# Antibody Fv variants against a Micrococcales N-acetyltransferase

Target N-acetyltransferase, possibly a single domain of the protein: MDAHVTKHPEQDRYVLTVDGQERGELTYLTSDTTIELPHTFVDPALRGTGLGVRLVREALEDIRDTTDLRVIPTCPFIATWLLKNPEYRDLTRR

Starting Fv: VH: EVKLVESGGDLVKPGGSLKLSCAASGFTISEYLMSWVRQTPDKRLEWVATILITRDKTYYPDSVKGRFTISRDNAKNTLYLQMSSLKSEDTAMYYCARGNPEIPVIMAYWGQGTTVTVSS VL: DIELTQSPSSLTVTAGEKVTMSCKSSQSLLDDFFDTAYLTWYQQKPGQPPKLLIYWANRRDSGVPDRFTGSGSGRDFTLTISSVQAEDLAVYYCQNTLDHPPTFGAGTKLELK

Structure prediction before any mutation:
Amino acid sequence: MDAHVTKHPEQDRYVLTVDGQERGELTYLTSDTTIELPHTFVDPALRGTGLGVRLVREALEDIRDTTDLRVIPTCPFIATWLLKNPEYRDLTRR
Amino acid sequence: EVKLVESGGDLVKPGGSLKLSCAASGFTISEYLMSWVRQTPDKRLEWVATILITRDKTYYPDSVKGRFTISRDNAKNTLYLQMSSLKSEDTAMYYCARGNPEIPVIMAYWGQGTTVTVSS
Amino acid sequence: DIELTQSPSSLTVTAGEKVTMSCKSSQSLLDDFFDTAYLTWYQQKPGQPPKLLIYWANRRDSGVPDRFTGSGSGRDFTLTISSVQAEDLAVYYCQNTLDHPPTFGAGTKLELK
Repeated sequence: MDAHVTKHPEQDRYVLTVDGQERGELTYLTSDTTIELPHTFVDPALRGTGLGVRLVREALEDIRDTTDLRVIPTCPFIATWLLKNPEYRDLTRR
Repeated sequence: EVKLVESGGDLVKPGGSLKLSCAASGFTISEYLMSWVRQTPDKRLEWVATILITRDKTYYPDSVKGRFTISRDNAKNTLYLQMSSLKSEDTAMYYCARGNPEIPVIMAYWGQGTTVTVSS
Repeated sequence: DIELTQSPSSLTVTAGEKVTMSCKSSQSLLDDFFDTAYLTWYQQKPGQPPKLLIYWANRRDSGVPDRFTGSGSGRDFTLTISSVQAEDLAVYYCQNTLDHPPTFGAGTKLELK
């Protein structure tokens, strides 16, 4: 299974591809100071594989490393992940 | 500390319009997900509108979509619900609610409500 | 839309008794990645707005007494009050916080003898 998470700024989302096919997305809304993450989708056939977590983690790492934006975890999946991974919590406090 | 005060509820006739306000204090309204929830006379709770933090993106259930508009005025620190084409089933106590900062979809703070009655 | 069915519709108990109430969802509220269930409980005392009590099925909000316990997962959820106090007189609502619309159950009214 060959999985990649890539940013698609033209569509305001991160895309999960698996074996060359789009199987998930994480959408965002930006302001000058914030990035709100209202929606995450992963193909149900891939649930339980860890790829949903990978999509969230890699998107948050990209935001951390390439922007100064404060994360707003409107998606409950992302909010749950941040609660379980306190080393990323500062992203909501920028 | 955190306080939400709704106002503008009234008796209106079917087909009428009304604008509700929710004055916020103790926090900056533009930094939180904000919602309206109504409680009908039978005590059932129904979500009515949400405005996201970023770019004021809004969401509504089918029951009010096209008739209700959530908005905010950040300079006044106030949330609004503009209601039009009111129906008798819109009779309810209307609450505004603020999202939790870490888990925005959780309605952590509620105002005291304002009553809307739609009757002939 | 996700439907939530609460039972019983009302309970009458004596202070100090243990109370259990049910919320059943038409669809699973489980997050397959973390085994997190996105069910929220609110308490509404007479003449007051709803107050957040429990989120993610079993996490108490700050300041909520330990006598309140949320449990369950998937489609079946329980709110338990281990020793009911006079101030617990309220209606208790469950809410779907997984997906839109964020629907509520009809409530369970707790009354004291």

Binder residues are marked HC (heavy chain) or LC (light chain) and numbered sequentially along each chain; unmarked residues belong to the target. All structures and shifts in binding came from computation, not experiment.

The site had two parts. HC CDR2 lay against the strand residues Leu29, Thr30, Glu36 and Ile72. LC CDR1 covered a helical surface around Phe77, Thr80 and Trp81, while HC CDR3 reached Pro73, Thr74, Pro76 and Leu83.

## Asparagine in place of both LC Phe34 and LC Asp99

This variant was expected to help binding and became the working design. LC Phe34 had rested against Val53, Phe77, Thr80, Trp81 and Lys84. Asparagine still met Thr80 and Trp81, and it hydrogen-bonded to the Phe77 backbone and, through its own backbone, to Lys84. Nearby, LC Thr36 gained a bond to Lys84 and LC Tyr38 one to the Pro76 backbone. LC position 99 made no lasting contact either way, so these bonds were the likelier explanation, although neither change was tested alone.

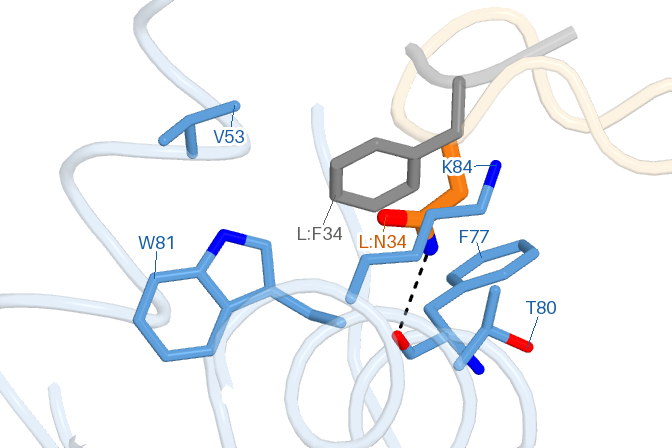
Asparagine (orange) in place of LC Phe34 (gray), with target residues including Phe77, Thr80, Trp81 and Lys84 in blue. Each close-up shows one of several predicted models, with close polar atoms joined by dashes; the text counts only contacts that most of the models share.

## Phenylalanine in place of LC Asn34, glutamine in place of LC Tyr38

The pair was predicted to be harmful. Restoring phenylalanine removed the asparagine's hydrogen bonds. Glutamine still bonded to Thr80 but lacked tyrosine's bond to the Pro76 backbone and its packing against Pro76, Phe77 and Thr80. Either loss could have mattered.

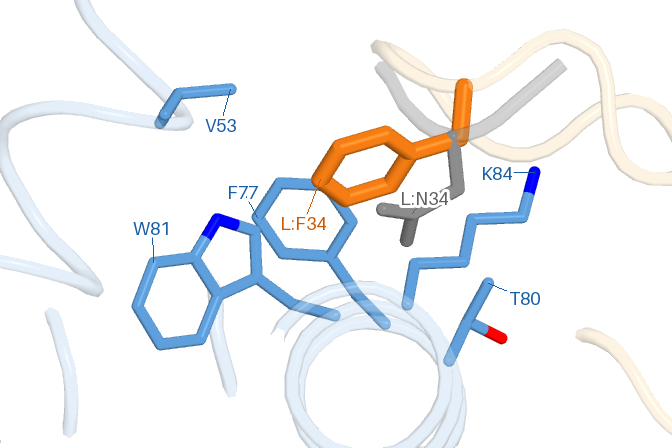
Phenylalanine in place of LC Asn34, beside Phe77, Thr80, Trp81 and Lys84.

## Leucine in place of HC Thr54, asparagine in place of LC Asp35

These changes were expected to hurt. Leucine kept the backbone bond to Glu36 and reached Ser31, but had no hydroxyl to offer the glutamate, probably a poor exchange. LC position 35 only grazed Lys84 in either form.

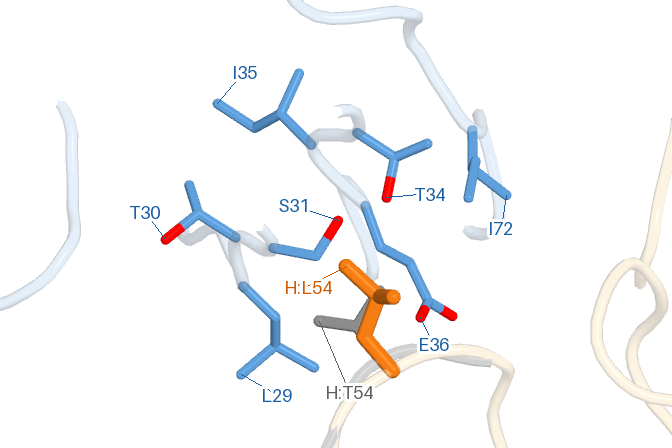
Leucine in place of HC Thr54, near Leu29, Thr30, Ser31 and Glu36.

## Valine in place of both HC Ile53 and LC Thr36

Predicted to be helpful, both valines entered the working design. HC Val53 preserved the backbone bond to Glu36 and the contact with Ile72, and neighboring HC Thr54 gained a bond to Thr34. LC Val36 stayed against Thr80 but gave up threonine's bond to Lys84. The contacts did not clearly explain the gain.

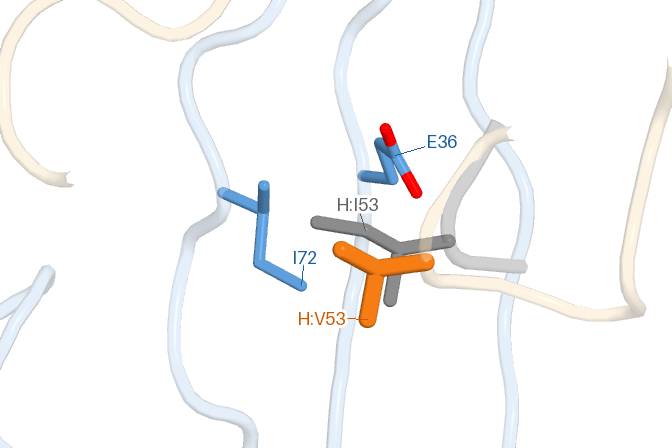
Valine in place of HC Ile53, with Glu36 and Ile72.

## Aspartate in place of HC Glu102, phenylalanine in place of LC Pro101

Together these were expected to help, and both were carried forward. The shorter acid stayed against Leu83 but lost glutamate's salt bridges to Arg89 and Arg93, while LC position 101 had no stable contact before or after. Elsewhere the Thr34 bond disappeared, but HC Leu33 settled against Thr74, HC Leu52 against Pro38 and HC Val105 against Pro76. The benefit may have come indirectly, through better seating of the loops.

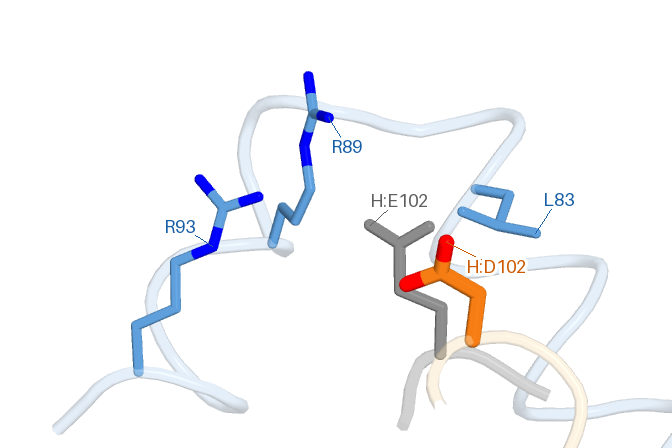
Aspartate in place of HC Glu102, with Leu83, Arg89 and Arg93.

## Tryptophan in place of HC Val105, leucine in place of LC Thr97

This variant was predicted to be harmful. Tryptophan added Thr74 to valine's Pro76 contact, while LC position 97 still only brushed Pro76. HC Leu52 shifted from Pro38 to Thr74, and HC Leu33 and LC His100 lost Thr74, suggesting that the large ring crowded its neighbors.

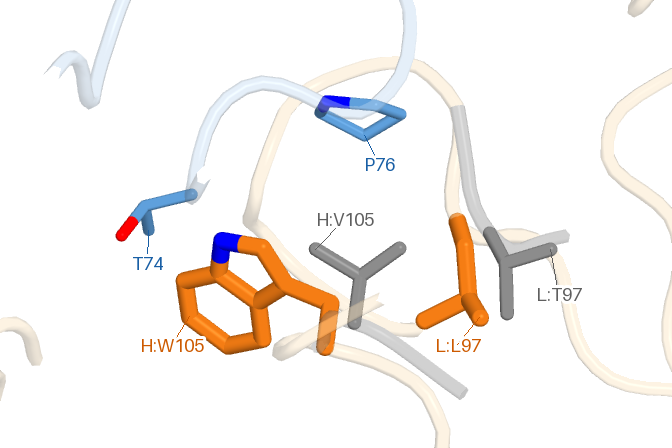
Tryptophan in place of HC Val105 and leucine in place of LC Thr97, near Thr74 and Pro76.

## Threonine in place of HC Leu52, histidine in place of LC Trp56

The two smaller, more polar side chains were expected to hurt. Threonine bonded to Glu36 but left Pro38; histidine bonded to Thr80 but left Leu83. Bonds from HC Thr54 to Glu36 and HC Arg55 to Thr30 also broke. The new polar contacts apparently did not repay these losses.

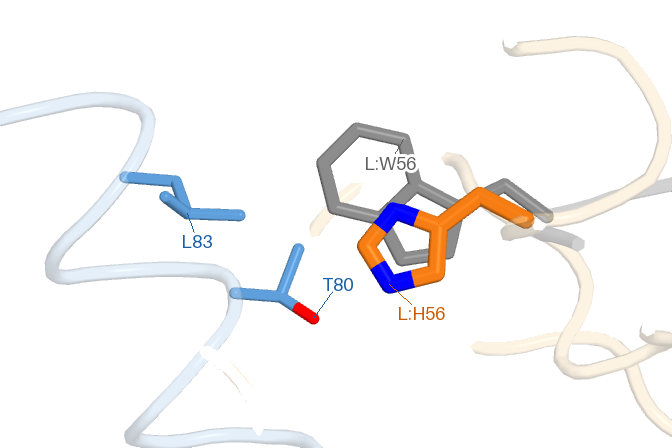
Histidine in place of LC Trp56, with Thr80 and Leu83.

## Valine in place of HC Leu52, lysine in place of HC Val53

The combination was predicted to be harmful. HC Val52 traded Pro38 for Ile72 and Thr74. Lysine lost the backbone bond to Glu36 and brought positive charge close to Arg70, and HC Thr54 lost its Glu36 bonds too. This disruption probably outweighed a new salt bridge between HC Glu31 and Arg70.

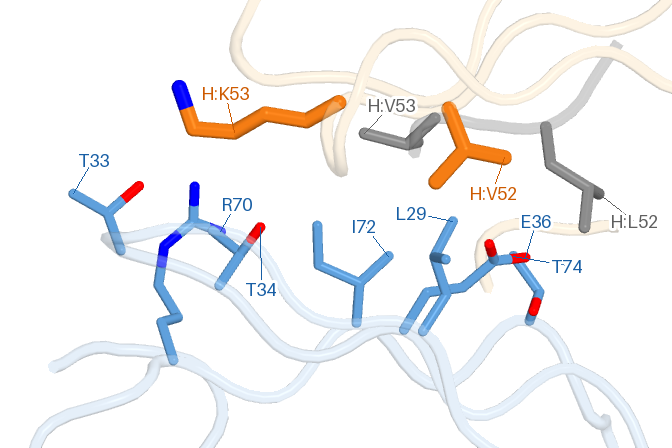
Valine in place of HC Leu52 and lysine in place of HC Val53, near Glu36, Arg70, Ile72 and Thr74.

## Lysine in place of HC Thr54, methionine in place of LC Thr97

These changes were expected to hurt binding. Lysine lay against Thr34 and Ile72 instead of Leu29 and Thr30, and held Glu36 only by the backbone bond. Methionine, like the threonine it replaced, scarcely reached Pro76, making the poorer strand fit the likelier cause.

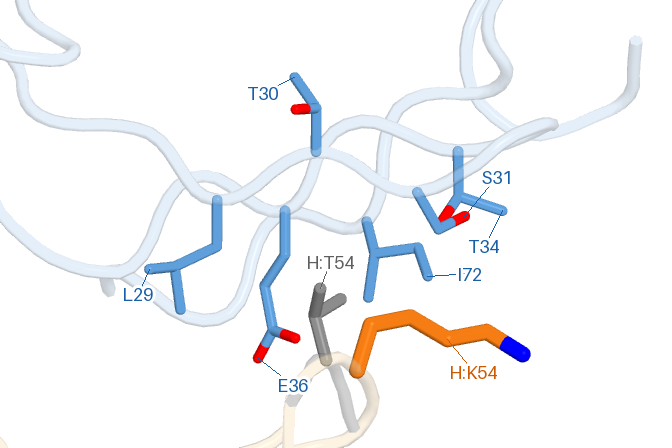
Lysine in place of HC Thr54, with Leu29, Thr30, Thr34, Glu36 and Ile72.

## Histidine in place of HC Leu33, tryptophan in place of LC Phe33

This pair was predicted to be very harmful. Histidine lost leucine's contact with Thr74. Tryptophan kept Gly52 and Phe77 but exchanged Val53 and Trp81 for Thr40 and Val42. The backbone bond from HC Val53 to Glu36 also vanished, so the disturbance seemed to spread beyond the changed positions.

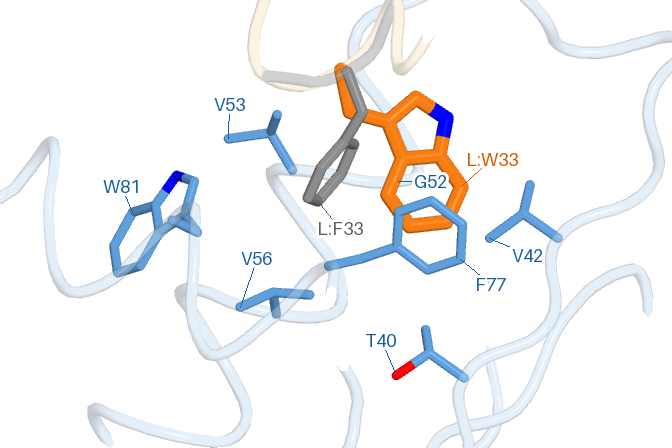
Tryptophan in place of LC Phe33, among Thr40, Val42, Gly52, Val53, Phe77 and Trp81.

## Valine in place of LC Asp31, asparagine in place of LC Tyr38

The variant was expected to hurt badly. Valine met Phe77 as aspartate had, but asparagine hardly reached Pro76 and Thr80, where tyrosine had both packed and hydrogen-bonded. LC Asn34 also slipped off Thr80 and Trp81. A new salt bridge from LC Asp35 to Lys84 evidently could not compensate.

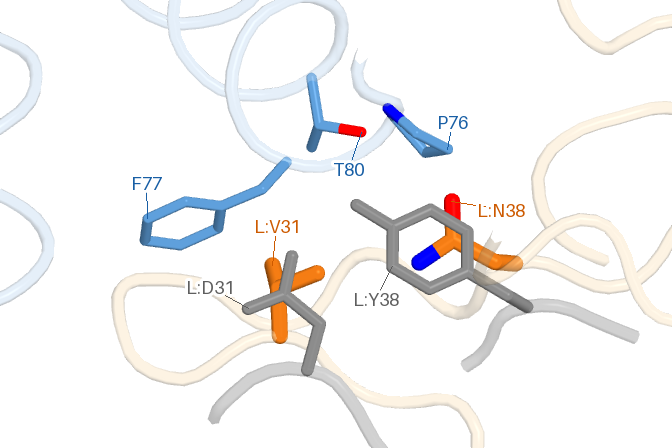
Asparagine in place of LC Tyr38 and valine in place of LC Asp31, with Pro76, Phe77 and Thr80.

## Isoleucine in place of HC Leu33, glutamine in place of HC Tyr59

Together these were predicted to be strongly harmful. Isoleucine retained the Thr74 contact, and glutamine lost only tyrosine's faint touch on Pro38. HC Leu52 came away from Glu36 and Pro38, perhaps for lack of support, but the contacts did not fully explain so large a drop.

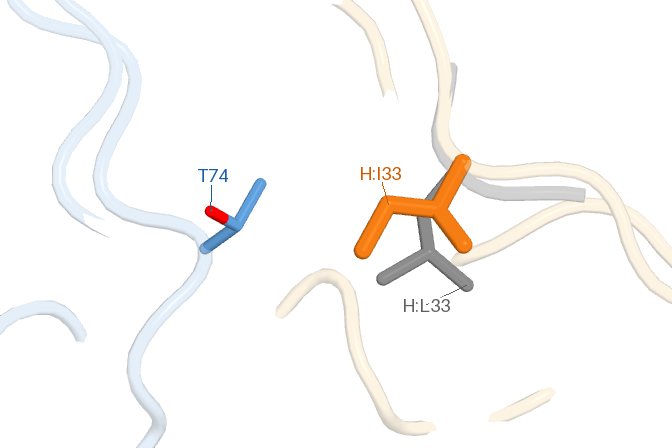
Isoleucine in place of HC Leu33, beside Thr74.

## Valine in place of LC Tyr38, serine in place of LC His100

Removing both rings was expected to hurt greatly. Valine kept none of tyrosine's contacts with Pro76 and Thr80. Histidine had bonded to the Pro38 backbone and leaned on Thr74, whereas serine merely skimmed them. Both replacements were probably too short.

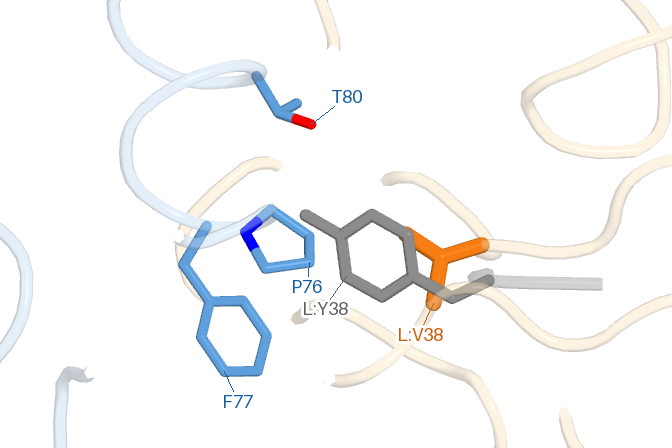
Valine in place of LC Tyr38, with Pro76, Phe77 and Thr80.

## Asparagine in place of HC Asp56, tyrosine in place of LC Leu98

This variant was predicted to be harmless but no real improvement, and it was not kept. HC position 56 made no persistent contact either way. Leucine had only brushed Pro76, and tyrosine reached Phe77 without evident benefit.

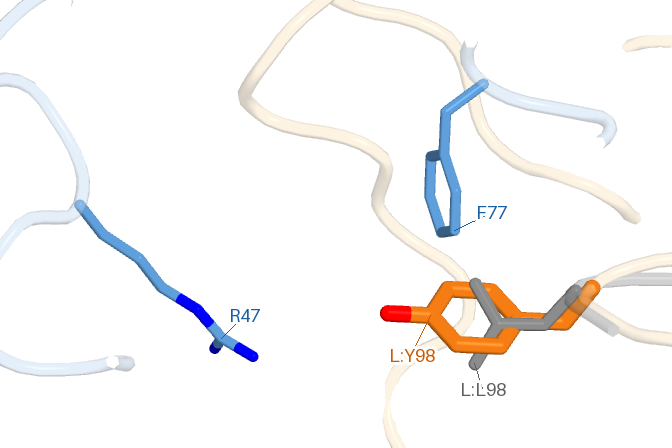
Tyrosine in place of LC Leu98, near Arg47 and Phe77.

## Asparagine in place of HC Pro104, isoleucine in place of LC Phe33

These changes were expected to hurt severely. Asparagine bonded to Thr80 and the Pro76 backbone but abandoned proline's seat on Pro73 and Thr74, and HC Asp102 and HC Ile103 left Leu83. Isoleucine kept Val53 and Phe77 but lost Gly52 and Trp81. Lost packing seemed to outweigh added hydrogen bonds.

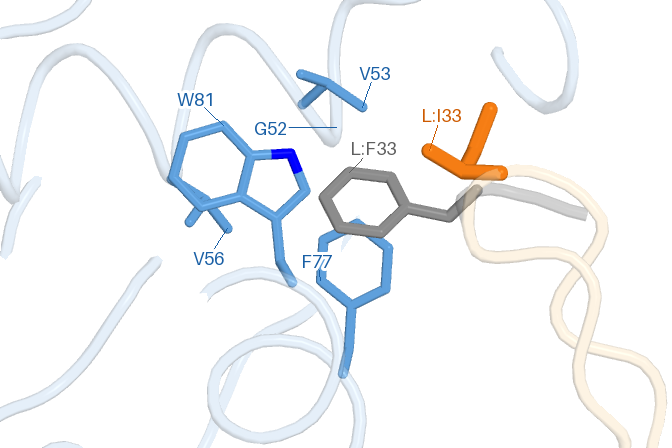
Isoleucine in place of LC Phe33, with Gly52, Val53, Phe77 and Trp81.

## Serine in place of HC Thr54, alanine in place of LC Asn34

Trimming these side chains was predicted to be harmful. Serine preserved the Glu36 bonds but lost Thr30, suggesting a role for threonine's methyl group. Alanine kept only the backbone bond to Lys84, giving up Phe77, Thr80 and Trp81.

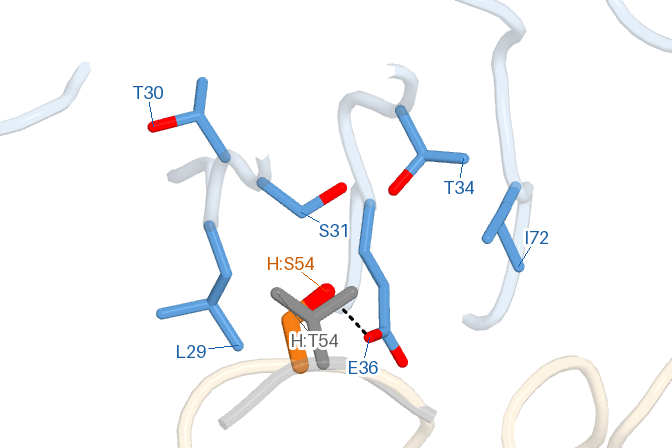
Serine in place of HC Thr54, near Leu29, Thr30 and Glu36.

## The resulting design

The best design overall was the fifth variant: VH: EVKLVESGGDLVKPGGSLKLSCAASGFTISEYLMSWVRQTPDKRLEWVATILVTRDKTYYPDSVKGRFTISRDNAKNTLYLQMSSLKSEDTAMYYCARGNPDIPVIMAYWGQGTTVTVSS VL: DIELTQSPSSLTVTAGEKVTMSCKSSQSLLDDFNDVAYLTWYQQKPGQPPKLLIYWANRRDSGVPDRFTGSGSGRDFTLTISSVQAEDLAVYYCQNTLNHFPTFGAGTKLELK

It carried HC Val53, HC Asp102, LC Asn34, LC Val36, LC Asn99 and LC Phe101. It was predicted to bind far better than the starting Fv, with a confidently modelled interface.

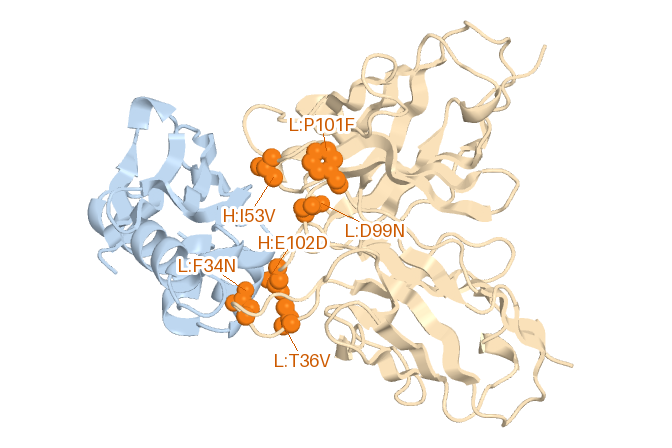
The whole final complex, with the target pale blue, the binder pale orange and side chains that differ from the start as orange spheres.

## What the predictions favored

Because changes came in pairs, preferences at single positions remained inferences. Along the strands, the predictions favored hydrophobic HC Leu52, compact HC Val53 with its backbone bonded to Glu36, and HC Thr54, which combined a hydroxyl for Glu36 with packing against Leu29 and Thr30. Around Thr74 and Pro76, they favored modest nonpolar side chains (HC Leu33, HC Pro104 and HC Val105) alongside the hydrogen-bonding ring of LC His100.

On the helices, they favored aromatic LC Phe33, LC Tyr38 and LC Trp56, with a small amide at LC position 34. The changes to avoid were shortening LC Tyr38, putting lysine at HC position 53 or 54, adding bulk at HC position 105, and trading established packing for hydrogen bonds at HC position 52, HC position 104 or LC position 56.